# Substitutions in a minibinder against tRNA-intron lyase

The target was tRNA-intron lyase from an unclassified Methanosphaera.

Target sequence: MNSILKDDRVIVIDEHAHNLYNKRYYGNLTNIGLELSLIEALYLLNKGKILIFDGENIVDEKKLTEIIKDRHIYSHYLVYSDLRTRGYIIKTGFKYGSDFRIYERGHSPGDGHSSFLVKILSEEQSIKVTDFSSYVRVAHGVRKTLLLAVVDDEYDITYYNVEWTRP

Starting binder: MTYYLYLLIKTEENGKIKYDRIKISTKPNEKAEELAKSPPSKKNSPAISLDEKNKTLKISPLKNKDNLKVSIYLYISEEEE

Modelled complex:
């Protein structure tokens, strides 16, 4: 499918672009096409689902990866890609102060089941105790598990389940 | 009455289970900001370290993931452990 790079987004302009949204919940439907984040676009580019243009120039994997790294969101891409490859559906977690909300295999945003809130940390990153406690309590309050994704310097990802428990 | 807020870290390696505890506050029902002001007496595990001075946690990757599983719990206790 043909798409256009516009600032921090990719717009899929193909007449069948809605299939990406309807089948696997990629991006957001708009009046001008399917709007993808840069990390969603890189994932679909690497799967051979889209071609990306900036004017008359082709934006390949190398170029889009450079853009993502320059914007300091490469760790978000790595976690997104890993979770999509594992079969999760992934949507923004912004409403909950998280990076993603994810749905297990066989579930979707429309069926009211979101199993995890995802918070992404780098190996060098410290987090305030108050923020950590808040993330755990927010996830507990909406009956989800907090999933911490720690990205190391070798781009490997460690996942930790974090739960509130009672004595 | 005093309550203690703990991180419990469960490590499973080659069928063996180990528990580590990090005390992070003595006032678990207060705002999270106030909880961070009560420094714990224990501050390390392979997965999580506490910086008592700055009230921050560092959460580390697992370098050898084969046969190693780590689970993290936040809980309160009426007793200092």
């Amino acid at each position: 499918m043909n798409s256009i790079l516009k600032d921090d987004r990719v717009i899929v302009i193909d007449e069948h672009a809605h299939n990406l949204y309807n089948k696997r919940y990629y991006g957001n439907l708009t009046n001008i096409g399917l709007e993808l984040s840069l990390i969603e676009a890189l994932y679909l580019l690497n799967k051979g689902k889209i071609l990306i243009f900036d004017g008359e120039n082709i934006v390949d994997e190398k170029k889009l990866t450079e853009i993502i790294k320059d914007r300091h969101i490469y760790s978000h891409y790595l976690v997104y890609s890993d979770l999509r490859t594992r079969g999760y559906i992934i949507k923004t977690g912004f409403k909950y102060g998280s990076d993603f909300r994810i749905y297990e295999r066989g579930h979707s945003p429309g069926d009211g089941h979101s199993s995890f809130l995802v918070k992404i940390l780098s190996e060098e990153q410290s987090i305030k105790v108050t923020d950590f406690s808040s993330y755990v309590r927010v996830a507990h309050g909406v009956r989800k598990t907090l999933l911490l994704a720690v990205v190391d310097d070798e781009y490997d990802i460690t996942y930790y389940n974090v739960e509130w428990t009672r004595p | 009455m005093t309550y203690y807020l703990y991180l419990l870290i469960k490590t499973e390696e080659n069928g063996k289970i180990k528990y580590d505890r990090i005390k992070i506050s003595t006032k678990p029902n207060e705002k999270a900001e106030e909880l961070a002001k009560s420094p714990p007496s224990k501050k390390n595990s392979p997965a999580i370290s506490l910086d008592e001075k700055n009230k921050t946690l560092k959460i580390s990757p697992l370098k050898n993931k084969d046969n190693l599983k780590v689970s993290i719990y936040l809980y309160i206790s009426e007793e200092e452990e």

All structures and binding effects described here were computed, and none was measured.

## The strand 4 edge and its loop

The short version for I59F in round 1: likely no change in predicted binding. Binder Ile59 sat against target Leu121, Phe132, Leu148, Val150 and Tyr160. The larger Phe reached target Ile127 but left Val150, and binder Lys63 lost its salt bridge to target Glu123. The trade apparently came out even, so the starting binder remained the best design so far.

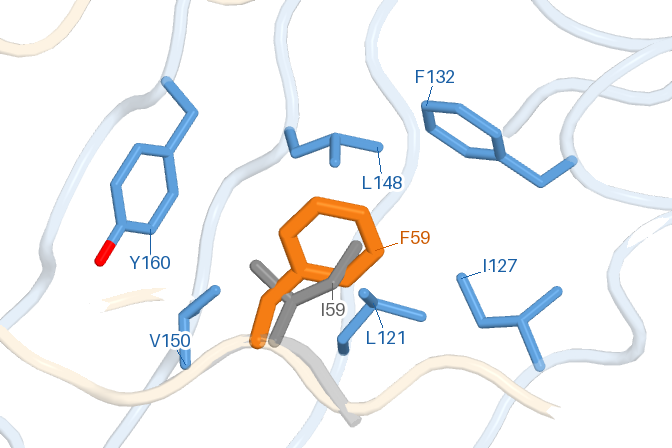
I59F among target Leu121, Ile127, Phe132, Leu148, Val150 and Tyr160, with the old side chain gray, the new one orange and target residues blue. Here and below, any dashes link polar atoms that lie close in one sampled model; the description keeps to bonds found in a majority of the models.

Round 2 examined L57E+P61R+L74F, and the result was a large predicted loss of binding. Binder Leu57 had touched target Val129 and Phe132, Pro61 had met target Glu123, Val150 and Asp152, and Leu74 had lain against target Ser133, Val136 and Trp164. The variant could not be placed reliably. Burying a charge at position 57 was one plausible cause among the three changes.

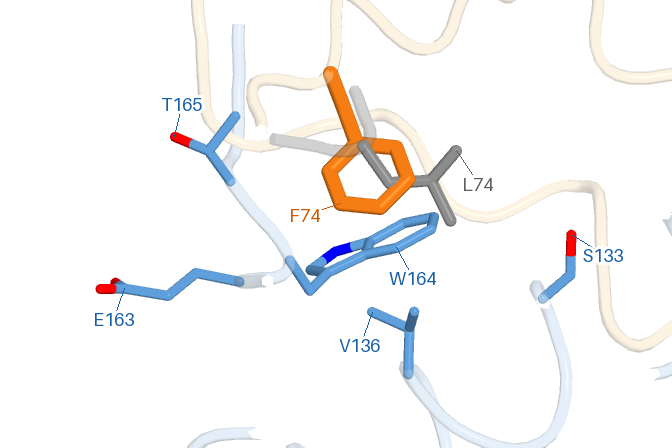
L74F laid onto the earlier pose, near target Ser133, Val136 and Trp164.

For T56I+K65E in round 3, the model expected binding to fall sharply. Binder Thr56 had rested against target Ile127 and Lys128, while loop residue Lys65 hydrogen-bonded to the backbone of target Ile157. Glu cannot donate that bond and may have been repelled by nearby target acids, though no trustworthy complex emerged to show it.

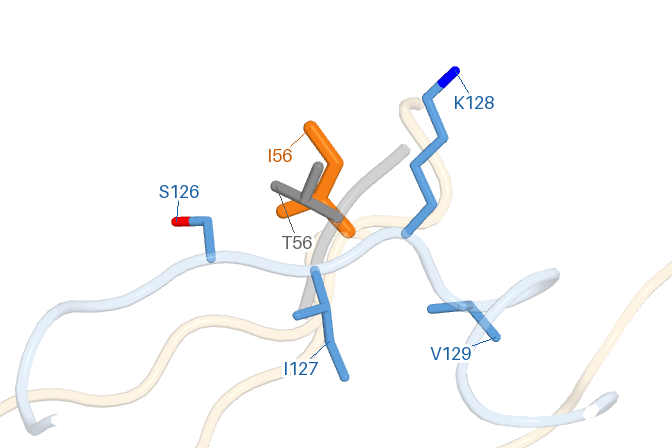
T56I beside target Ser126, Ile127, Lys128 and Val129.

Relative to the best design so far, L7N+K65Y in round 4 made the predicted interaction much weaker, leaving its geometry uncertain. Binder Leu7, on strand 1, had offered target Phe132 a nonpolar surface that Asn would poorly replace. Tyr65 also put a bulky ring where a flexible Lys had met target Ile157 and Thr158.

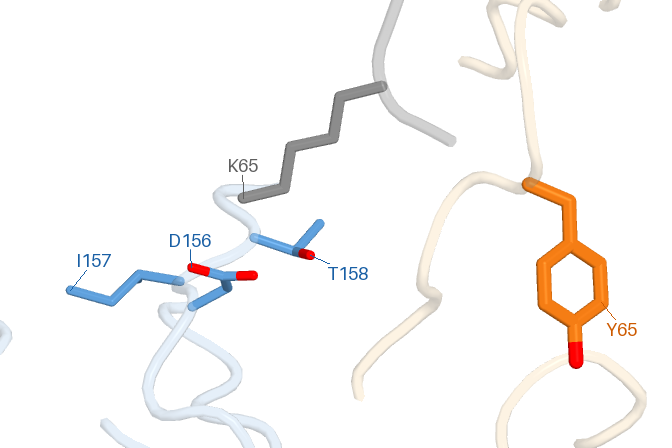
K65Y laid onto the earlier pose, near target Asp156, Ile157 and Thr158.

The L57V+K58E variant of round 5 was predicted to bind far worse, and it had no dependable placement. The shorter Val may have fallen short of target Val129 and Phe132. Binder Lys58 had only grazed the target loop from Glu123 to Ser126, but reversing its charge near two glutamates could also have hurt.

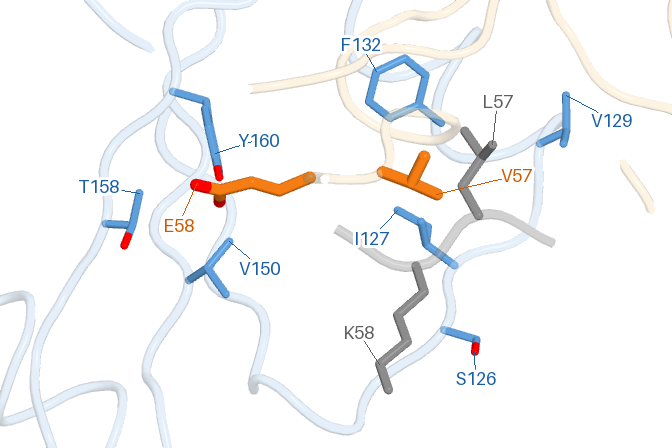
L57V+K58E laid onto the earlier pose, with target Ser126, Ile127, Val129 and Phe132.

The short version for K55R+K58A+I59A in round 6: much worse predicted binding. Binder Lys55 had bonded to target Val129 through its backbone, which Arg could also do, and Lys58 had made little contact. That pointed to Ala59 leaving a hollow beside target Phe132 and Leu148, although the substitution was not isolated and the complex was unresolved.

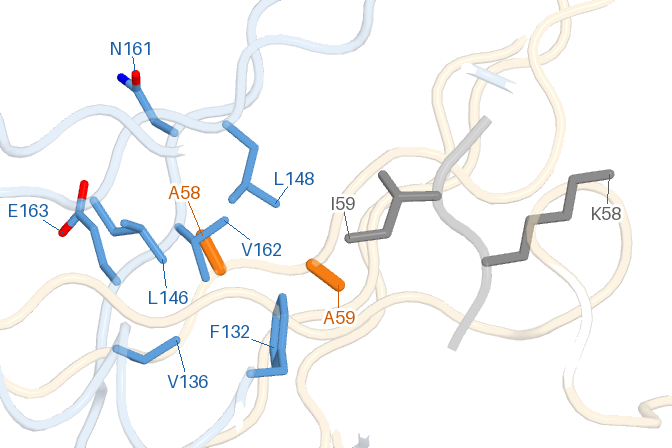
K58A+I59A laid onto the earlier pose, with target Phe132, Val136, Leu148 and Val162.

## Strand 5, strand 1 and the helix

Round 7 tested K58R+I72T+Y73R, giving a predicted loss against the best design so far. Binder Ile72 had paired its backbone with target Asn161 and Glu163 and leaned on Tyr160 and Val162. Neither Thr72 nor Arg73 held a steady contact, and Arg58 stayed peripheral. The binder shifted, losing its Leu5 contact with target Trp164 and bringing its Lys18 near the like-charged target Arg137. Strand 5 seemed to help hold it in place.

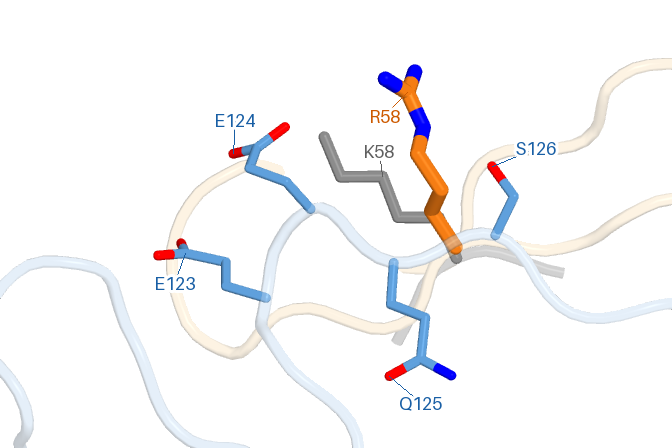
K58R beside target Glu123, Glu124, Gln125 and Ser126.

For L7S+A36Y+I72Q in round 8, binding was expected to drop steeply, and no clear arrangement was found. Two nonpolar contacts turned polar together: binder position 7 against target Phe132, and position 72 against target Tyr160 and Val162. Either could have been costly, as could a large Tyr at helix position 36, where Ala had made no lasting target contact.

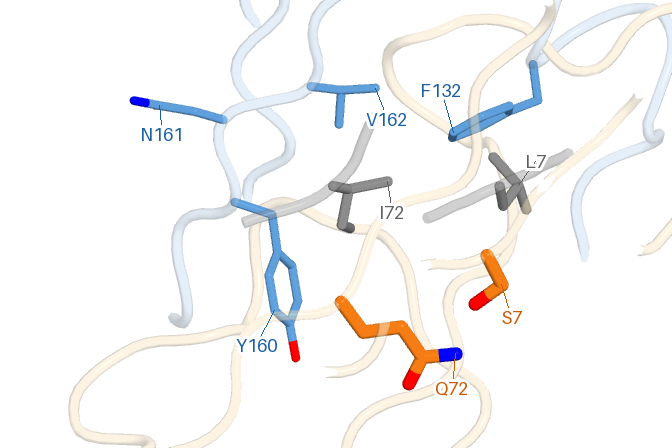
L7S+I72Q laid onto the earlier pose, with target Phe132, Tyr160, Asn161 and Val162.

Compared with the best design so far, A36I alone in round 9 weakened the modelled interaction. Neither Ala nor Ile touched the target steadily, so contacts did not explain it. A bulkier, branched residue may have disturbed the binder's helix.

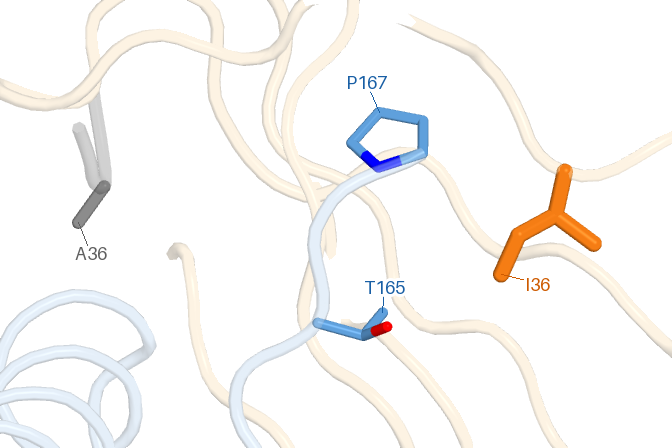
A36I with target Thr165 and Pro167, the old binder laid onto the new pose.

Round 10's L5V+L7P+I76V variant was expected to bind much more weakly, with no credible docked structure. Binder Leu5 and Ile76 had both touched target Trp164, and Val shortened each. Pro7 replaced a partner of target Phe132 and, lacking a backbone NH, may also have broken strand 1.

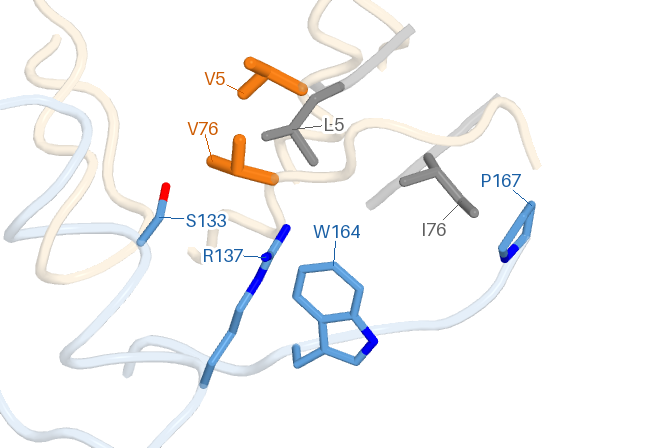
L5V+I76V laid onto the earlier pose, near target Ser133, Arg137, Trp164 and Pro167.

In brief, Y73N+L74F in round 11 made modelled binding far worse. Binder Tyr73 had covered target Glu163 and Thr165, while Leu74 paired with their backbones and tucked against target Val136 and Trp164. Asn offered less surface and Phe may have crowded the pairing, but the complex was too uncertain to tell.

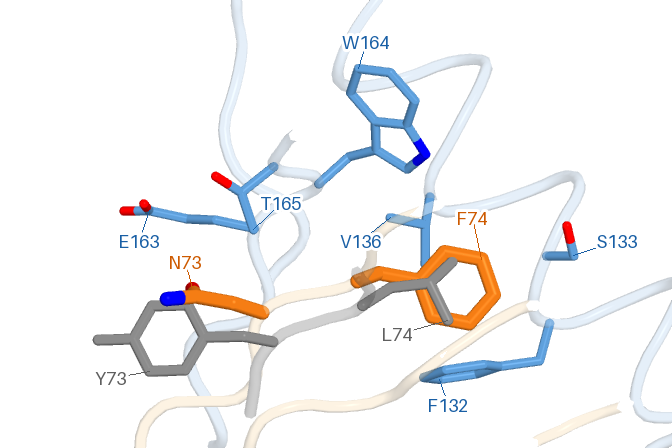
Y73N+L74F with target Val136, Glu163, Trp164 and Thr165.

Round 12 examined Y73E alone, and the result was a large computed loss. Although the variant could not be positioned with confidence, this showed that binder position 73 mattered by itself. Removing the ring was the likely common problem, since variants carrying Arg or Asn there had also lost ground. Repulsion from target Glu163 may have added to it.

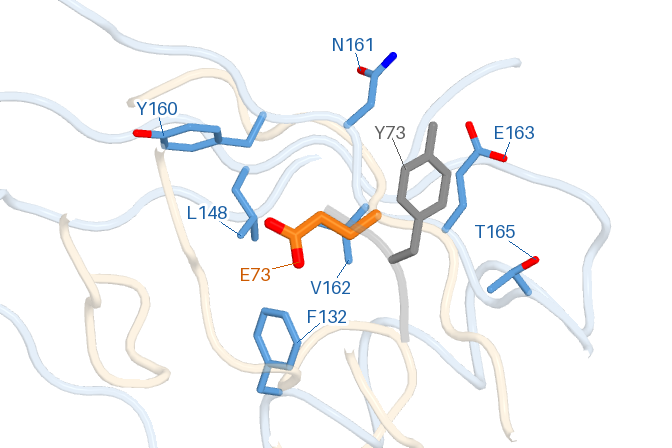
Y73E laid onto the earlier pose, with target Asn161, Val162, Glu163 and Thr165.

## The Tyr160 rim and positions outside the contact surface

For A47L in round 13, the model expected binding to rise, and this became the best design so far. The contacts gave no clear reason. In its binder loop, Ala47 had rested on target Tyr160, whereas Leu merely brushed it. Binder Lys58 gained contact with target Ser126, while Ile59 lost target Leu121 and Leu148, perhaps reflecting a small resettling.

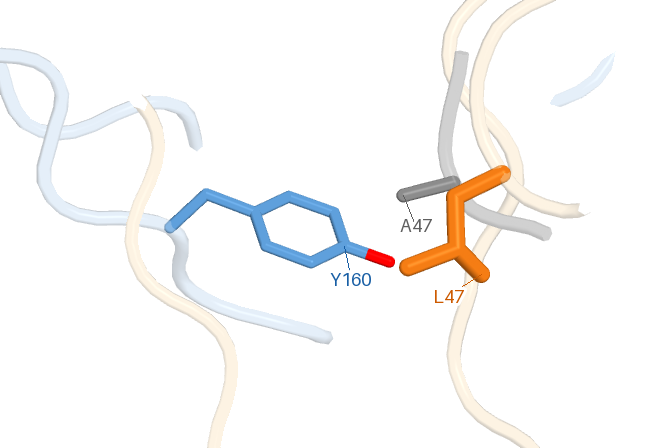
A47L beside target Tyr160.

Relative to that A47L design, L35E+L68I in round 14 strengthened the predicted interaction, and both substitutions were carried forward. Neither binder position 35 in the helix nor 68 on strand 5 had a stable target contact before or after. An effect through the binder's own fold was possible, but neither substitution could be credited separately.

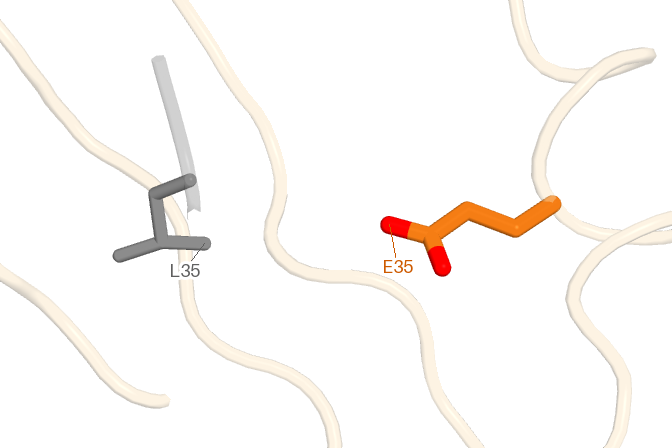
L35E, with the old binder laid onto the new pose and no target residue near enough to draw.

## The Glu123 loop and the Phe132 pocket

The K58N+Y75L variant of round 15 was predicted to bind worse than the best design so far and was dropped. Binder Asn58 traded contact with target Ser126 for hydrogen bonds to the backbones of Glu123 and Gln125. Binder Leu75 kept target Thr165 but missed Pro167, which Tyr had reached, and Lys65 lost its bond to target Ile157. The new hydrogen bonds apparently did not repay those losses.

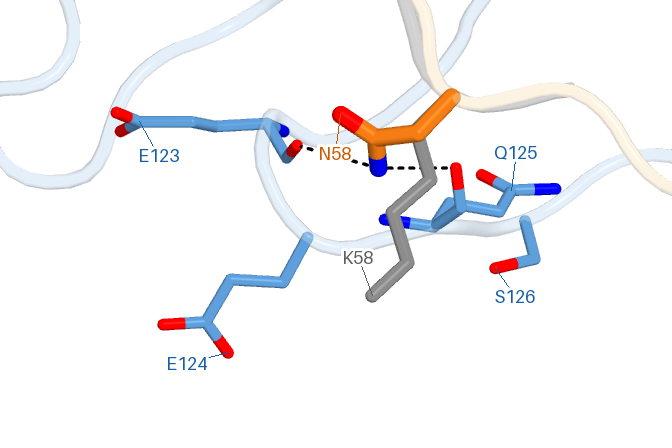
K58N beside target Glu123, Glu124, Gln125 and Ser126.

The short version for Y6I+I59F+P61V in round 16: better predicted binding, so all three were kept. Binder Phe59 retained target Phe132, Val150 and Tyr160 and added Leu121, Ile127 and Leu148. Binder Val61, which has the backbone NH that Pro lacks, made a backbone hydrogen bond to target Glu123 and newly touched Val151 and Asp156. Position 6 stayed off the interface. Since I59F alone had been neutral in round 1, the gain probably depended on its companions or on the substitutions kept in between.

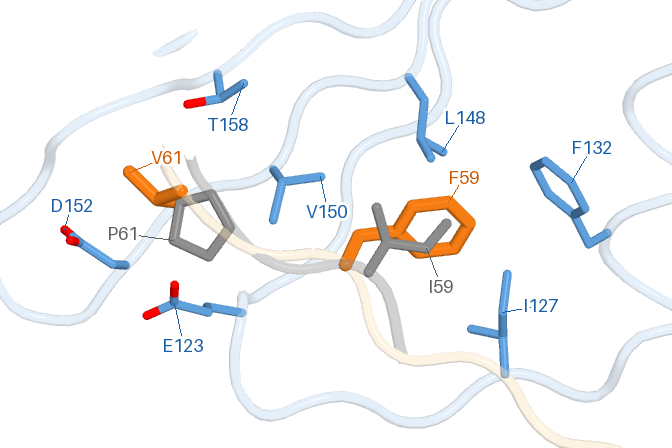
I59F+P61V with target Glu123, Ile127, Phe132, Leu148, Val150 and Asp152.

Round 17 tested L57K, giving a large predicted loss against the best design so far. Binder Leu57 had paired its backbone with target Ile127 and nestled against Val129 and Phe132. No reliable complex was obtained with Lys, presumably because that nonpolar patch could not accommodate a charge. The earlier variants containing Glu57 or Val57 also fitted a need for a full-sized hydrophobic side chain.

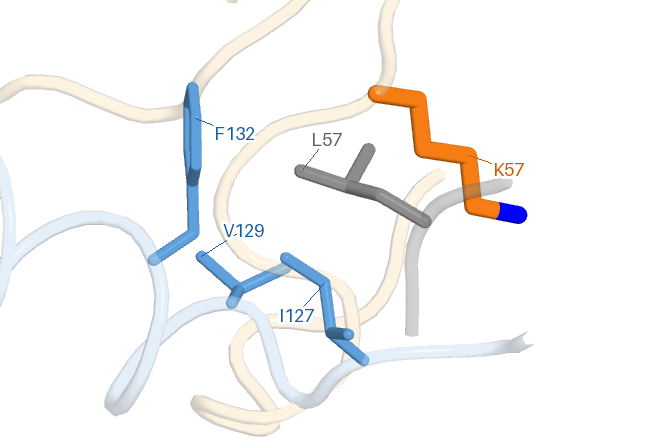
L57K laid onto the earlier pose, near target Ile127, Val129 and Phe132.

## The whole interface

The best design overall came from round 16. It carried Y6I+L35E+A47L+I59F+P61V+L68I and was predicted to bind far better than the start, with a confidently modelled interface.

Final binder: MTYYLILLIKTEENGKIKYDRIKISTKPNEKAEEEAKSPPSKKNSPLISLDEKNKTLKFSVLKNKDNIKVSIYLYISEEEE

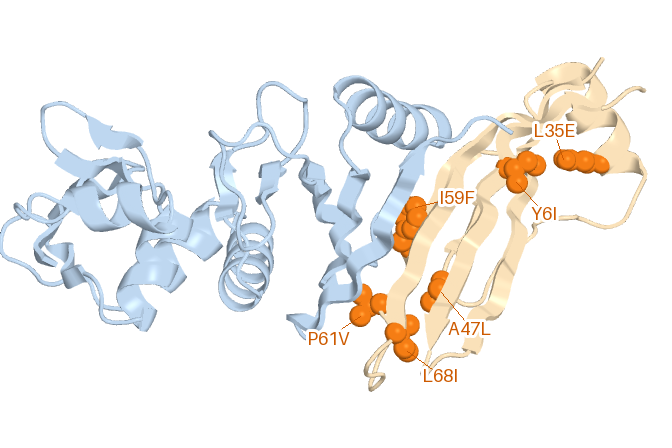
The whole final complex, with the target pale blue, the binder pale orange and side chains that differ from the start as orange spheres.

The predictions favored a binder that paired backbones along two edges: strand 4 with target Ile127 and Val129, and strand 5 with target Asn161, Glu163 and Thr165. Hydrophobic side chains covered the surface between them. Binder Leu7, Leu57 and Phe59 (or Ile) met target Phe132, Ile72 met target Tyr160 and Val162, and Leu5, Leu74 and Ile76 met target Trp164.

At the rim, the favored binder had an aromatic Tyr at positions 73 and 75, Leu at 47 and Val at 61, with a positive Lys63 bridging to target Asp152, Glu154 and Asp156. The predictions argued against charge at binder position 57, Glu at 73 and extra bulk at 36. Less directly, because those substitutions came in groups, they also disfavored shrinking the hydrophobic contacts, making them polar or putting Pro into strand 1.